Scientist: The target is the urease accessory protein UreE from Pseudomonadota: MLRIERVLGSRLEPELSEELHRLEHRGAVDIVNVPVADLARRRLLITTRGGVELAIALPRHQKLFDGAVLVLENDRAIVVRAATERWLKLEPRSIADAIELGYHVGNLHWRVRFGGEVLFVALEGRPEDYIARLEDMVASRRVGISVLDEEEDVPDHAASEDGHDGHHVNQHDRSH

The starting design is a 78-residue minibinder: MSFFDFSFDPDDESFEYSPQAYAYVFRLALKSKEAFEKAPGGREIARDLKRFFYYYKDDLDPEFKKEIKDFLKSIDDD

Modelled complex:
């Protein structure tokens, strides 16, 4: 496991760009795909395309961004690539169905976000494989299901997830 | 209670299942105990919510922690 305690800079900086270009010709630039929703995180465990495990722990004034250079050595580099994340939107028909759904999904160890009674599941593989694990609830029409991409209105910010669909009653004075 | 006050990282390698999904279940159960009681597998859900609470109680927002504790006590009424 490799500890990353700072971002060295952007791949767009002339000095870094020149070194990265040299290493690319030798096949020595490794990429870590970071989901866009995770770029604001200062602490992250993630694996590069080359299979290198990173323990990222950045100071408060730094963040990950597309093209951030994490490692730059004479014989290798590691560079961040921002990646879009696909989501499965789950709409249970009742609170009882939502409770059963959330329990089932939690036991499957899926990464989720939620707004009110709507549950969103991060897709790390084929949507069909996820849908198959929910087949009983979908076939009985207790849960609506659709596949989204990042351009849809998915609550992908920790600060925004509580305030949107948590308002099942439109009360202006509650400040959404 | 805001779920955003729940301060654990779902990508932390020490977690074996989605804490956000269990928080979702708790918030719905707090909203409607009747719906929780109607949900299939309610005794298994209650058992596993107690295990989740025990394991993560020190990471919960104090107000949310109190609500969960009171809820679990109410369903444990023998």
């Amino acid at each position: 496991m490799l500890r990353i305690e700072r971002v060295l800079g952007s791949r767009l900086e002339p000095e870094l760009s020149e070194e990265l270009h040299r290493l690319e010709h030798r096949g020595a630039v490794d990429i870590v795909n970071v989901p866009v929703a995770d770029l604001a995180r200062r602490r992250l465990l993630i694996t590069t395309r080359g299979g290198v495990e990173l323990a990222i722990a950045l100071p408060r004034h730094q963040k990950l961004f597309d093209g951030a250079v994490l490692v730059l050595e004479n014989d290798r580099a590691i560079v961040v690539r921002a990646a879009t994340e696909r989501w499965l939107k789950l709409e249970p028909r009742s609170i009882a169905d939502a409770i059963e759904l959330g329990y089932h999904v939690g036991n499957l160890h899926w990464r989720v976000r939620f707004g009110g009674e709507v549950l969103f599941v991060a897709l790390e593989g084929r949507p069909e494989d996820y849908i198959a694990r929910l087949e009983d609830m979908v076939a009985s029409r207790r849960v609506g299901i659709s596949v989204l991409d990042e351009e849809e209105d998915v609550p992908d910010h920790a600060a925004s997830e509580d305030g949107h669909d948590g308002h099942h009653v439109n009360q202006h004075d509650r400040s959404h | 209670m805001s779920f955003f006050d729940f301060s654990f990282d779902p990508d932390d390698e020490s977690f074996e299942y989605s804490p956000q999904a269990y928080a979702y279940v708790f918030r719905l159960a707090l909203k409607s105990k009747e719906a929780f009681e109607k949900a299939p597998g309610g005794r298994e859900i209650a058992r596993d919510l107690k295990r989740f609470f025990y394991y993560y109680k020190d990471d919960l927002d104090p107000e949310f922690k109190k609500e969960i504790k009171d809820f679990l006590k109410s369903i444990d009424d023998d």

Where does it sit?

Colleague: All the structures and outcomes here are computed, and none is measured. The binder's first helix lies along the target helix running from Ile95 to Asn107, beside a strand bearing Phe114. The binder's second and third helices reach target Ile95, Ile99 and Tyr103. Any residue numbered above 78 belongs to the target. Each step is compared with the reference, the best design so far.

Scientist: Give me a call on R27I with A39P: keep, cut, or indifferent?

Colleague: Cut; predicted binding worsens greatly. Binder Arg27, in the first helix, rests on Phe114, and loop residue Ala39 on Ile99. The variant has no reliable pose, so its contacts are unknown. Isoleucine may lack arginine's reach, or proline may distort the loop.

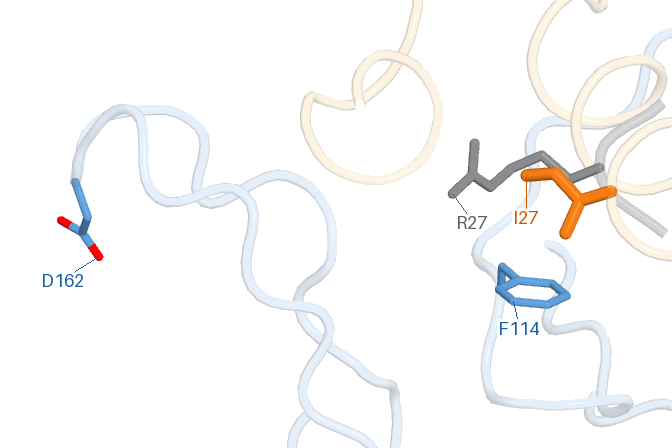
R27I near target Phe114 and Asp162, with the old side chain gray, the new one orange and target residues blue. Here and below, any dashes link polar atoms that lie close in one sampled model; some don't hold up in repeat predictions, and the text doesn't count them.

Scientist: I need a binder at least as good as the reference. Does F3Y with L28V clear that bar?

Colleague: Yes, it is predicted to match it. In the first helix, Val28 keeps leucine's contacts with Ala98, Ile99 and Glu117 but loses Ile95. The pose shifts, binder Ala29 meets Ile99, and Tyr3 finds Ser160. Gains may offset losses, and the reference stays.

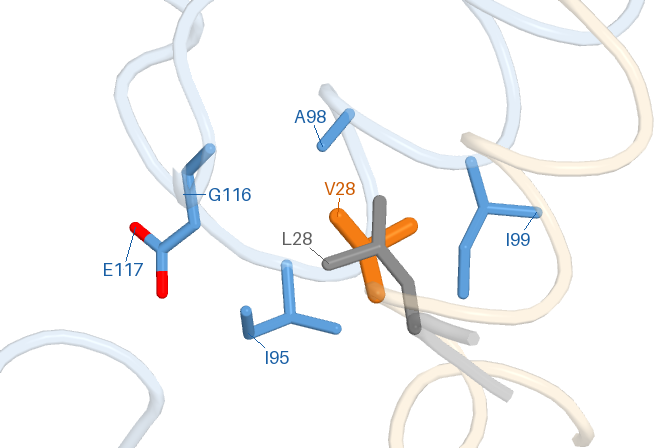
L28V among target Ile95, Ala98, Ile99 and Glu117.

Scientist: Should I expect A21G with E44D to boost binding?

Colleague: No, expect a decline. Binder Ala21 sits against Val105, whereas glycine only brushes Gly102, Gly106 and Val112. Losing the methyl group may cost both packing and helix stability. Position 44, in the third helix, grazes Tyr103 either way, so its share is unclear.

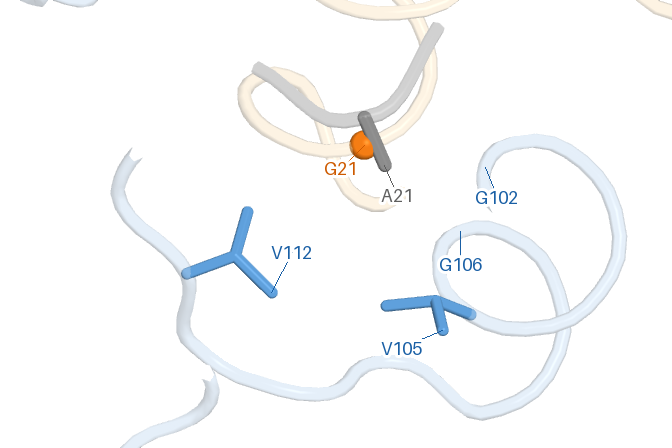
A21G near target Gly102, Val105, Gly106 and Val112.

Scientist: What's your call on D11Q with A35D?

Colleague: Indifferent; predicted binding is flat. The binder's loop residue 11 loses a faint touch on target Leu45. In the second helix, Asp35 lies against Ile95 and Ala96 as alanine does. That spot may be exposed enough to tolerate a charge.

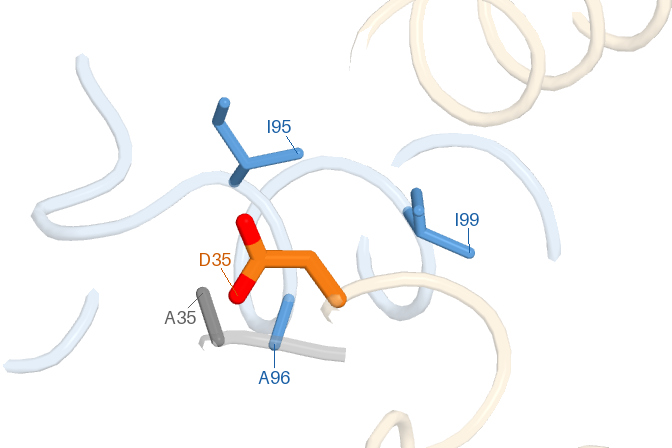
A35D beside target Ile95, Ala96 and Ile99.

Scientist: Does S2Q with F3H measure up to the reference?

Colleague: Yes, the prediction is about level. Neither position, in the binder's N-terminal tail, holds a steady contact before or after. The pose moves and binder Gln20 meets Val112, with no evident benefit.

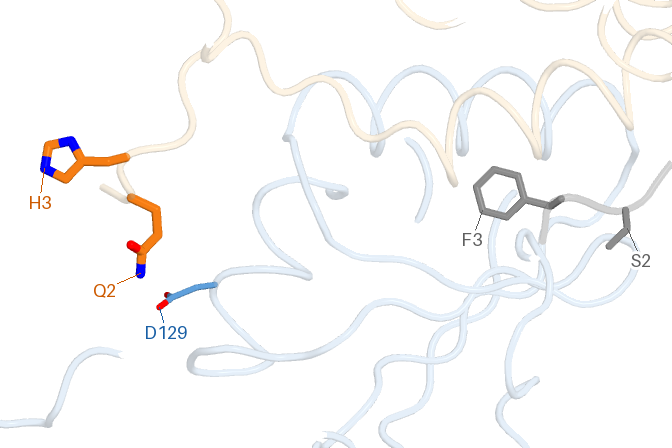
S2Q and F3H with target Asp129, the old binder overlaid on the new pose.

Scientist: Is a boost likely from S18A with D48S?

Colleague: No, expect no change. Just before the first helix, binder Ser18 hydrogen-bonds to the backbone of Trp110, and alanine loses that bond. In the third helix, Ser48 still touches Tyr103 but lacks aspartate's hydrogen bond to it. Both bonds look dispensable here, perhaps because water can replace them or because binder Gln20 gains Val112.

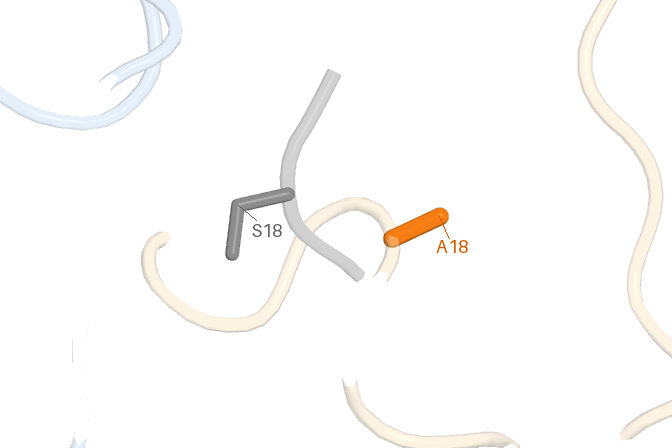
S18A, with the old binder overlaid on the new pose and no target residue close enough to draw.

Scientist: Keep or cut F4Y with Y24Q?

Colleague: Cut; modelled binding worsens. Binder Tyr24, in the first helix, nestles among Ala98, Gly102, Phe114, Glu117 and Leu119 and hydrogen-bonds to the Glu117 backbone. Glutamine retains only Phe114 and bonds to the Gly116 backbone instead. It probably fills this largely nonpolar pocket poorly, though binder residue 4 also loses a slight touch on Glu161.

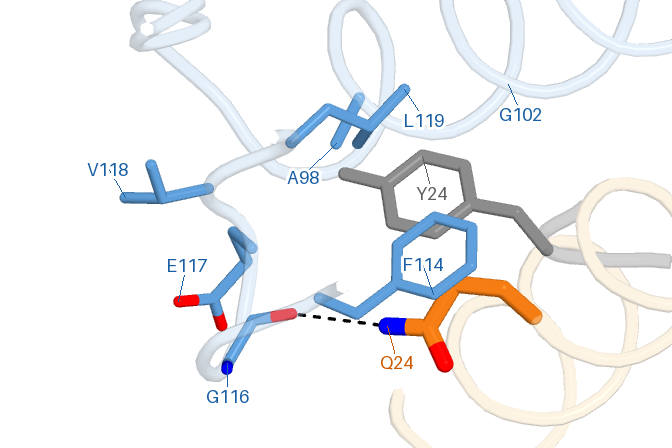
Y24Q among target Ala98, Gly102, Phe114, Gly116, Glu117 and Leu119.

Scientist: Does K31Y with K38Y clear the bar?

Colleague: No, it is predicted to fall far short. Tyr31, ending the first helix, contacts Ile95 as lysine does. Tyr38, in the second helix, loses lysine's light touch on Ala96, and binder Ser32 leaves Ile95. These small changes don't explain so large a drop, although removing two positive charges might matter.

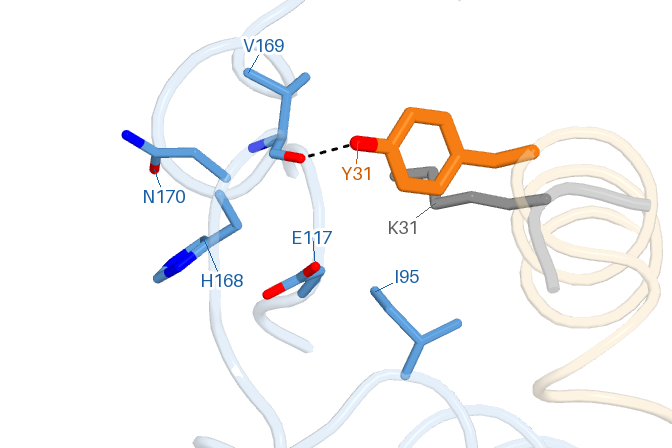
K31Y near target Ile95, Glu117 and His168.

Scientist: Should I expect more from E13F with K31R than from the reference?

Colleague: No, expect about the same. Binder Arg31 trades lysine's contact with Ile95 for a salt bridge to Glu117, while loop position 13 has no steady partner either way. Binder Tyr17 also leaves His109. The new charge pair may merely offset those losses.

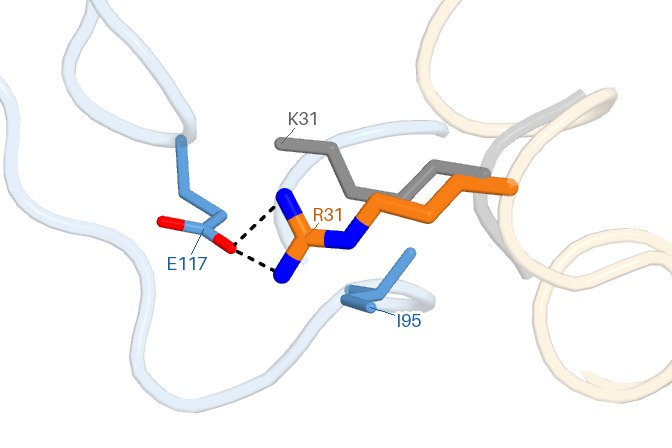
K31R with target Ile95 and Glu117, the old binder overlaid on the new pose.

Scientist: Give me a call on S2E with D61P.

Colleague: Keep; predicted binding improves, and this becomes the reference. Binder Ser2 has no steady contact, but Glu2 lies against Phe114 and forms a backbone-to-backbone hydrogen bond with it. As the pose shifts, binder Met1 gains Arg113 and Phe120, and Phe3 gains Arg113, though Tyr17 leaves His109. The tail seems to dock along the target strand. Position 61 has no steady contact before or after, but proline could help by stiffening its loop.

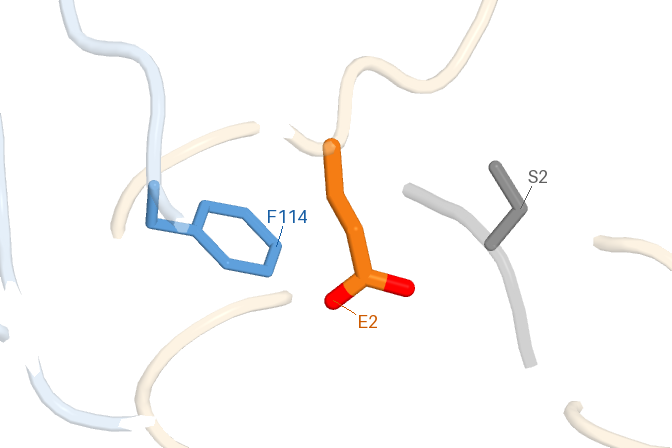
S2E beside target Phe114, the old binder overlaid on the new pose.

Scientist: Is A39D with E44Y at least as good as this new reference?

Colleague: No, it falls far short in the prediction. Binder Asp39 gives up alanine's contact with Ile99 and puts a negative charge near Glu100, which probably repels it. Binder Pro40 loses Glu100, and Leu28 loses Ile95. Tyr44 only skims Tyr103, like glutamate, but may share the blame.

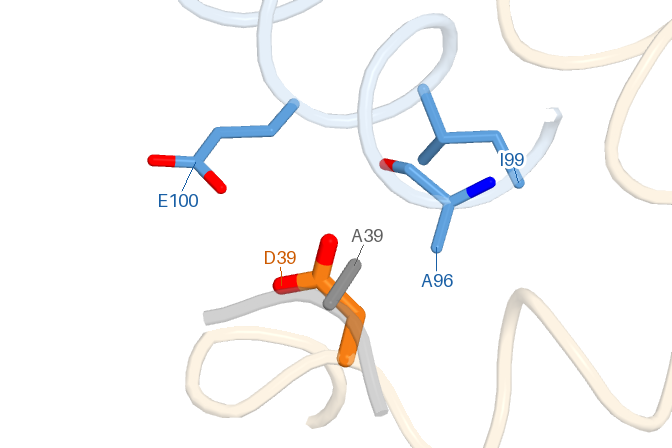
A39D near target Ala96, Ile99 and Glu100.

Scientist: Would A29E with D48V boost binding?

Colleague: No, expect a steep decline. Binder Ala29, in the first helix, just reaches Ile99, and Asp48 bonds to Tyr103. No trustworthy pose emerges for the variant. Since the Ser48 design tolerates losing that bond, I suspect either glutamate crowded beside nonpolar Ile99 or valine's poor fit in a helix.

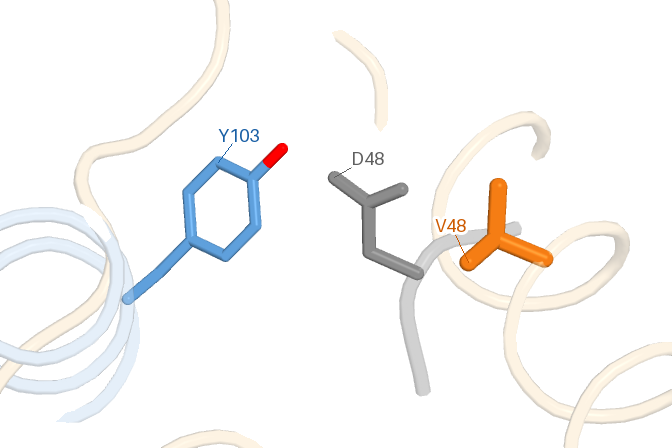
D48V beside target Tyr103, the variant overlaid on the earlier design's pose.

Scientist: Keep, cut, or indifferent on M1R with F3K?

Colleague: Cut; computed binding worsens. Binder Met1 lies on Arg113, Phe114 and Phe120, and Phe3 on Arg113. Neither replacement holds a contact, and binder Glu2 and Phe4 lose Phe114 too. Positive side chains plausibly suit Arg113 poorly, releasing the whole tail.

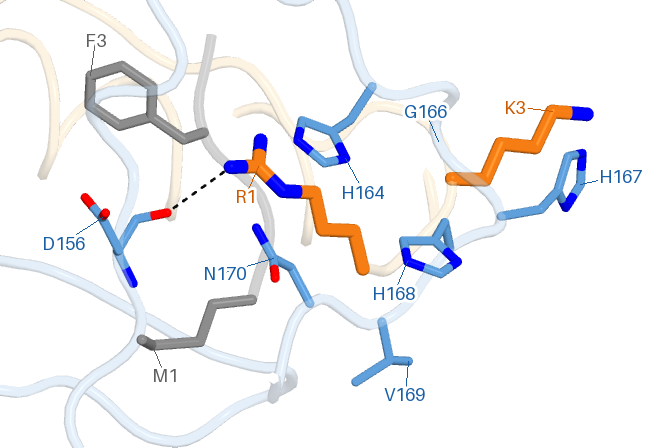
M1R and F3K near target Asp156, His164 and His168, the old binder overlaid on the new pose.

Scientist: Does E2D with A29L hold level with the reference?

Colleague: No, it is predicted to fall well below. Binder Asp2 loses both the packing and the backbone bond with Phe114, and Met1 and Phe4 lose contacts as well. Glutamate's length may matter along with its charge, since neither aspartate nor glutamine docks here. Leu29 makes fuller contact with Ile99 than alanine does, but its bulk could be displacing the binder.

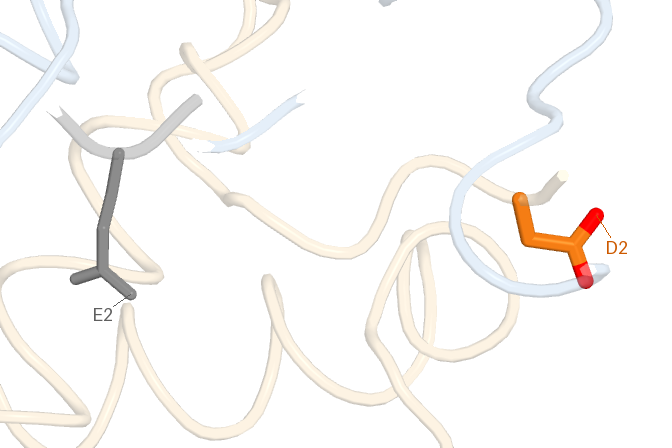
E2D, with the old binder overlaid on the new pose and no target residue close enough to draw.

Scientist: Should I expect a boost from A35V with E44L?

Colleague: No, expect a large decline. Binder Val35 still contacts Ile95 and Ala96, and Leu44 still only grazes Tyr103. Nearby, however, binder Leu28 loses Ile95, Ala39 loses Ile99 and Pro40 loses Glu100. Branched valine may disturb the second helix, or Glu44 may matter in a way its contacts don't show.

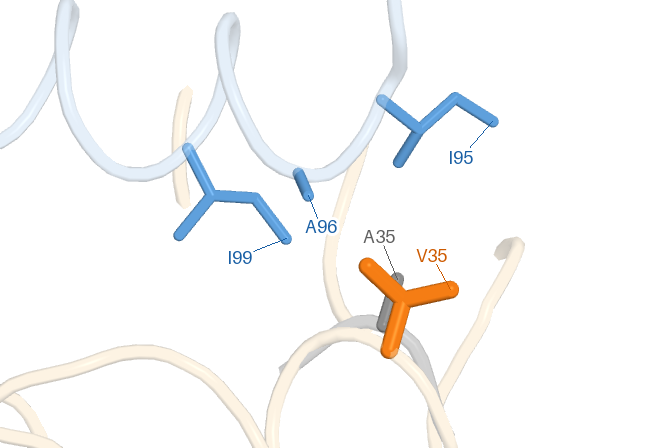
A35V with target Ile95, Ala96 and Ile99, the old binder overlaid on the new pose.

Scientist: What's the call on Y24F with L28M?

Colleague: Keep; modelled binding improves, making this the reference, with S2E and D61P carried along. Binder Phe24 preserves tyrosine's packing without the hydrogen bond to Glu117, suggesting that the ring is what counts. Met28 touches Ile95, Ala98, Ile99 and Glu117, as leucine does. Binder Ala21 gains Val105, Val25 gains Tyr103 and Lys31 gains Glu117, while Ser32 leaves Ile95. Dropping the hydroxyl or adding methionine's flexibility may seat the helix better, but neither edit appears alone.

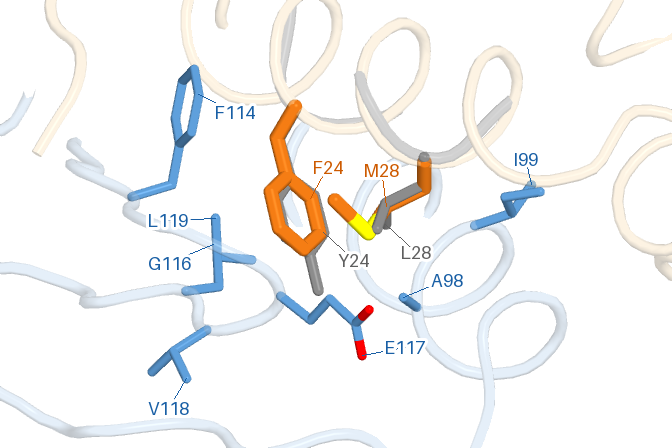
Y24F and L28M among target Ala98, Ile99, Phe114, Glu117 and Leu119, the old binder overlaid on the new pose.

Scientist: Does A21G with P62E clear that bar?

Colleague: No, it is predicted to fall short. Binder Gly21 again gives up alanine's hold on Val105, while position 62, in the fourth helix, has no steady contact either way. Two declines with different partner edits point toward glycine as the cause.

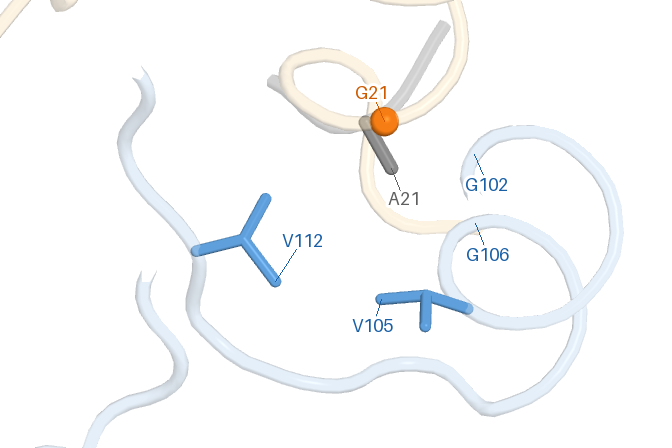
A21G beside target Gly102, Val105, Gly106 and Val112.

Scientist: Which design comes out best overall?

Colleague: The one carrying S2E, Y24F, L28M and D61P. Its interface is confidently modelled, and it is predicted to bind far better than the start: MEFFDFSFDPDDESFEYSPQAYAFVFRMALKSKEAFEKAPGGREIARDLKRFFYYYKDDLPPEFKKEIKDFLKSIDDD

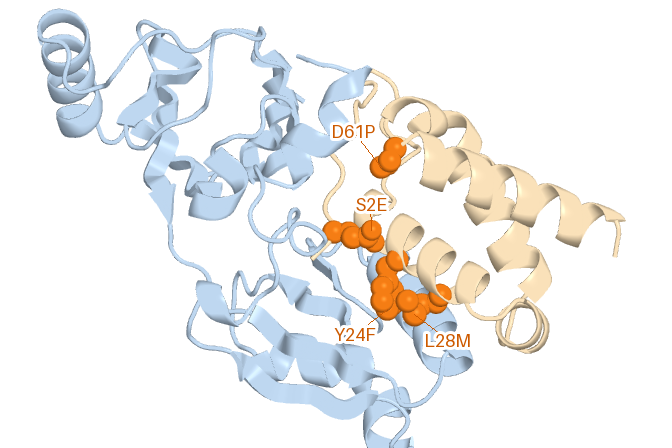
The final complex, with the target pale blue, the binder pale orange and side chains that differ from the start as orange spheres.

Scientist: So what does this target want from a binder?

Colleague: The predictions favor a nonpolar first-helix face: alanine at 21 against Val105, valine at 25 on Gly102 and Tyr103, an aromatic ring at 24 between the target's helix and Phe114, and a hydrophobic chain at 28 over Ile95 and Ile99. Phe24 with Met28 is the best pairing seen. Binder Tyr22, never edited, adds a hydrogen bond to Asn107, and lysine or arginine at 31 can pair with Glu117. The predictions also favor a tail docked along Arg113 and Phe114, with Glu2 between hydrophobic Met1 and Phe3. The side-chain hydrogen bonds at binder positions 18, 24 and 48 look optional.

They disfavor glycine at 21, glutamine at 24, positive charges at 1 and 3, and aspartate at 2 or at 39 beside Glu100. Ala29, Ala39 and Glu44 are safest left alone, since every design altering them fares worse. All these edits come in pairs, so each preference remains an inference.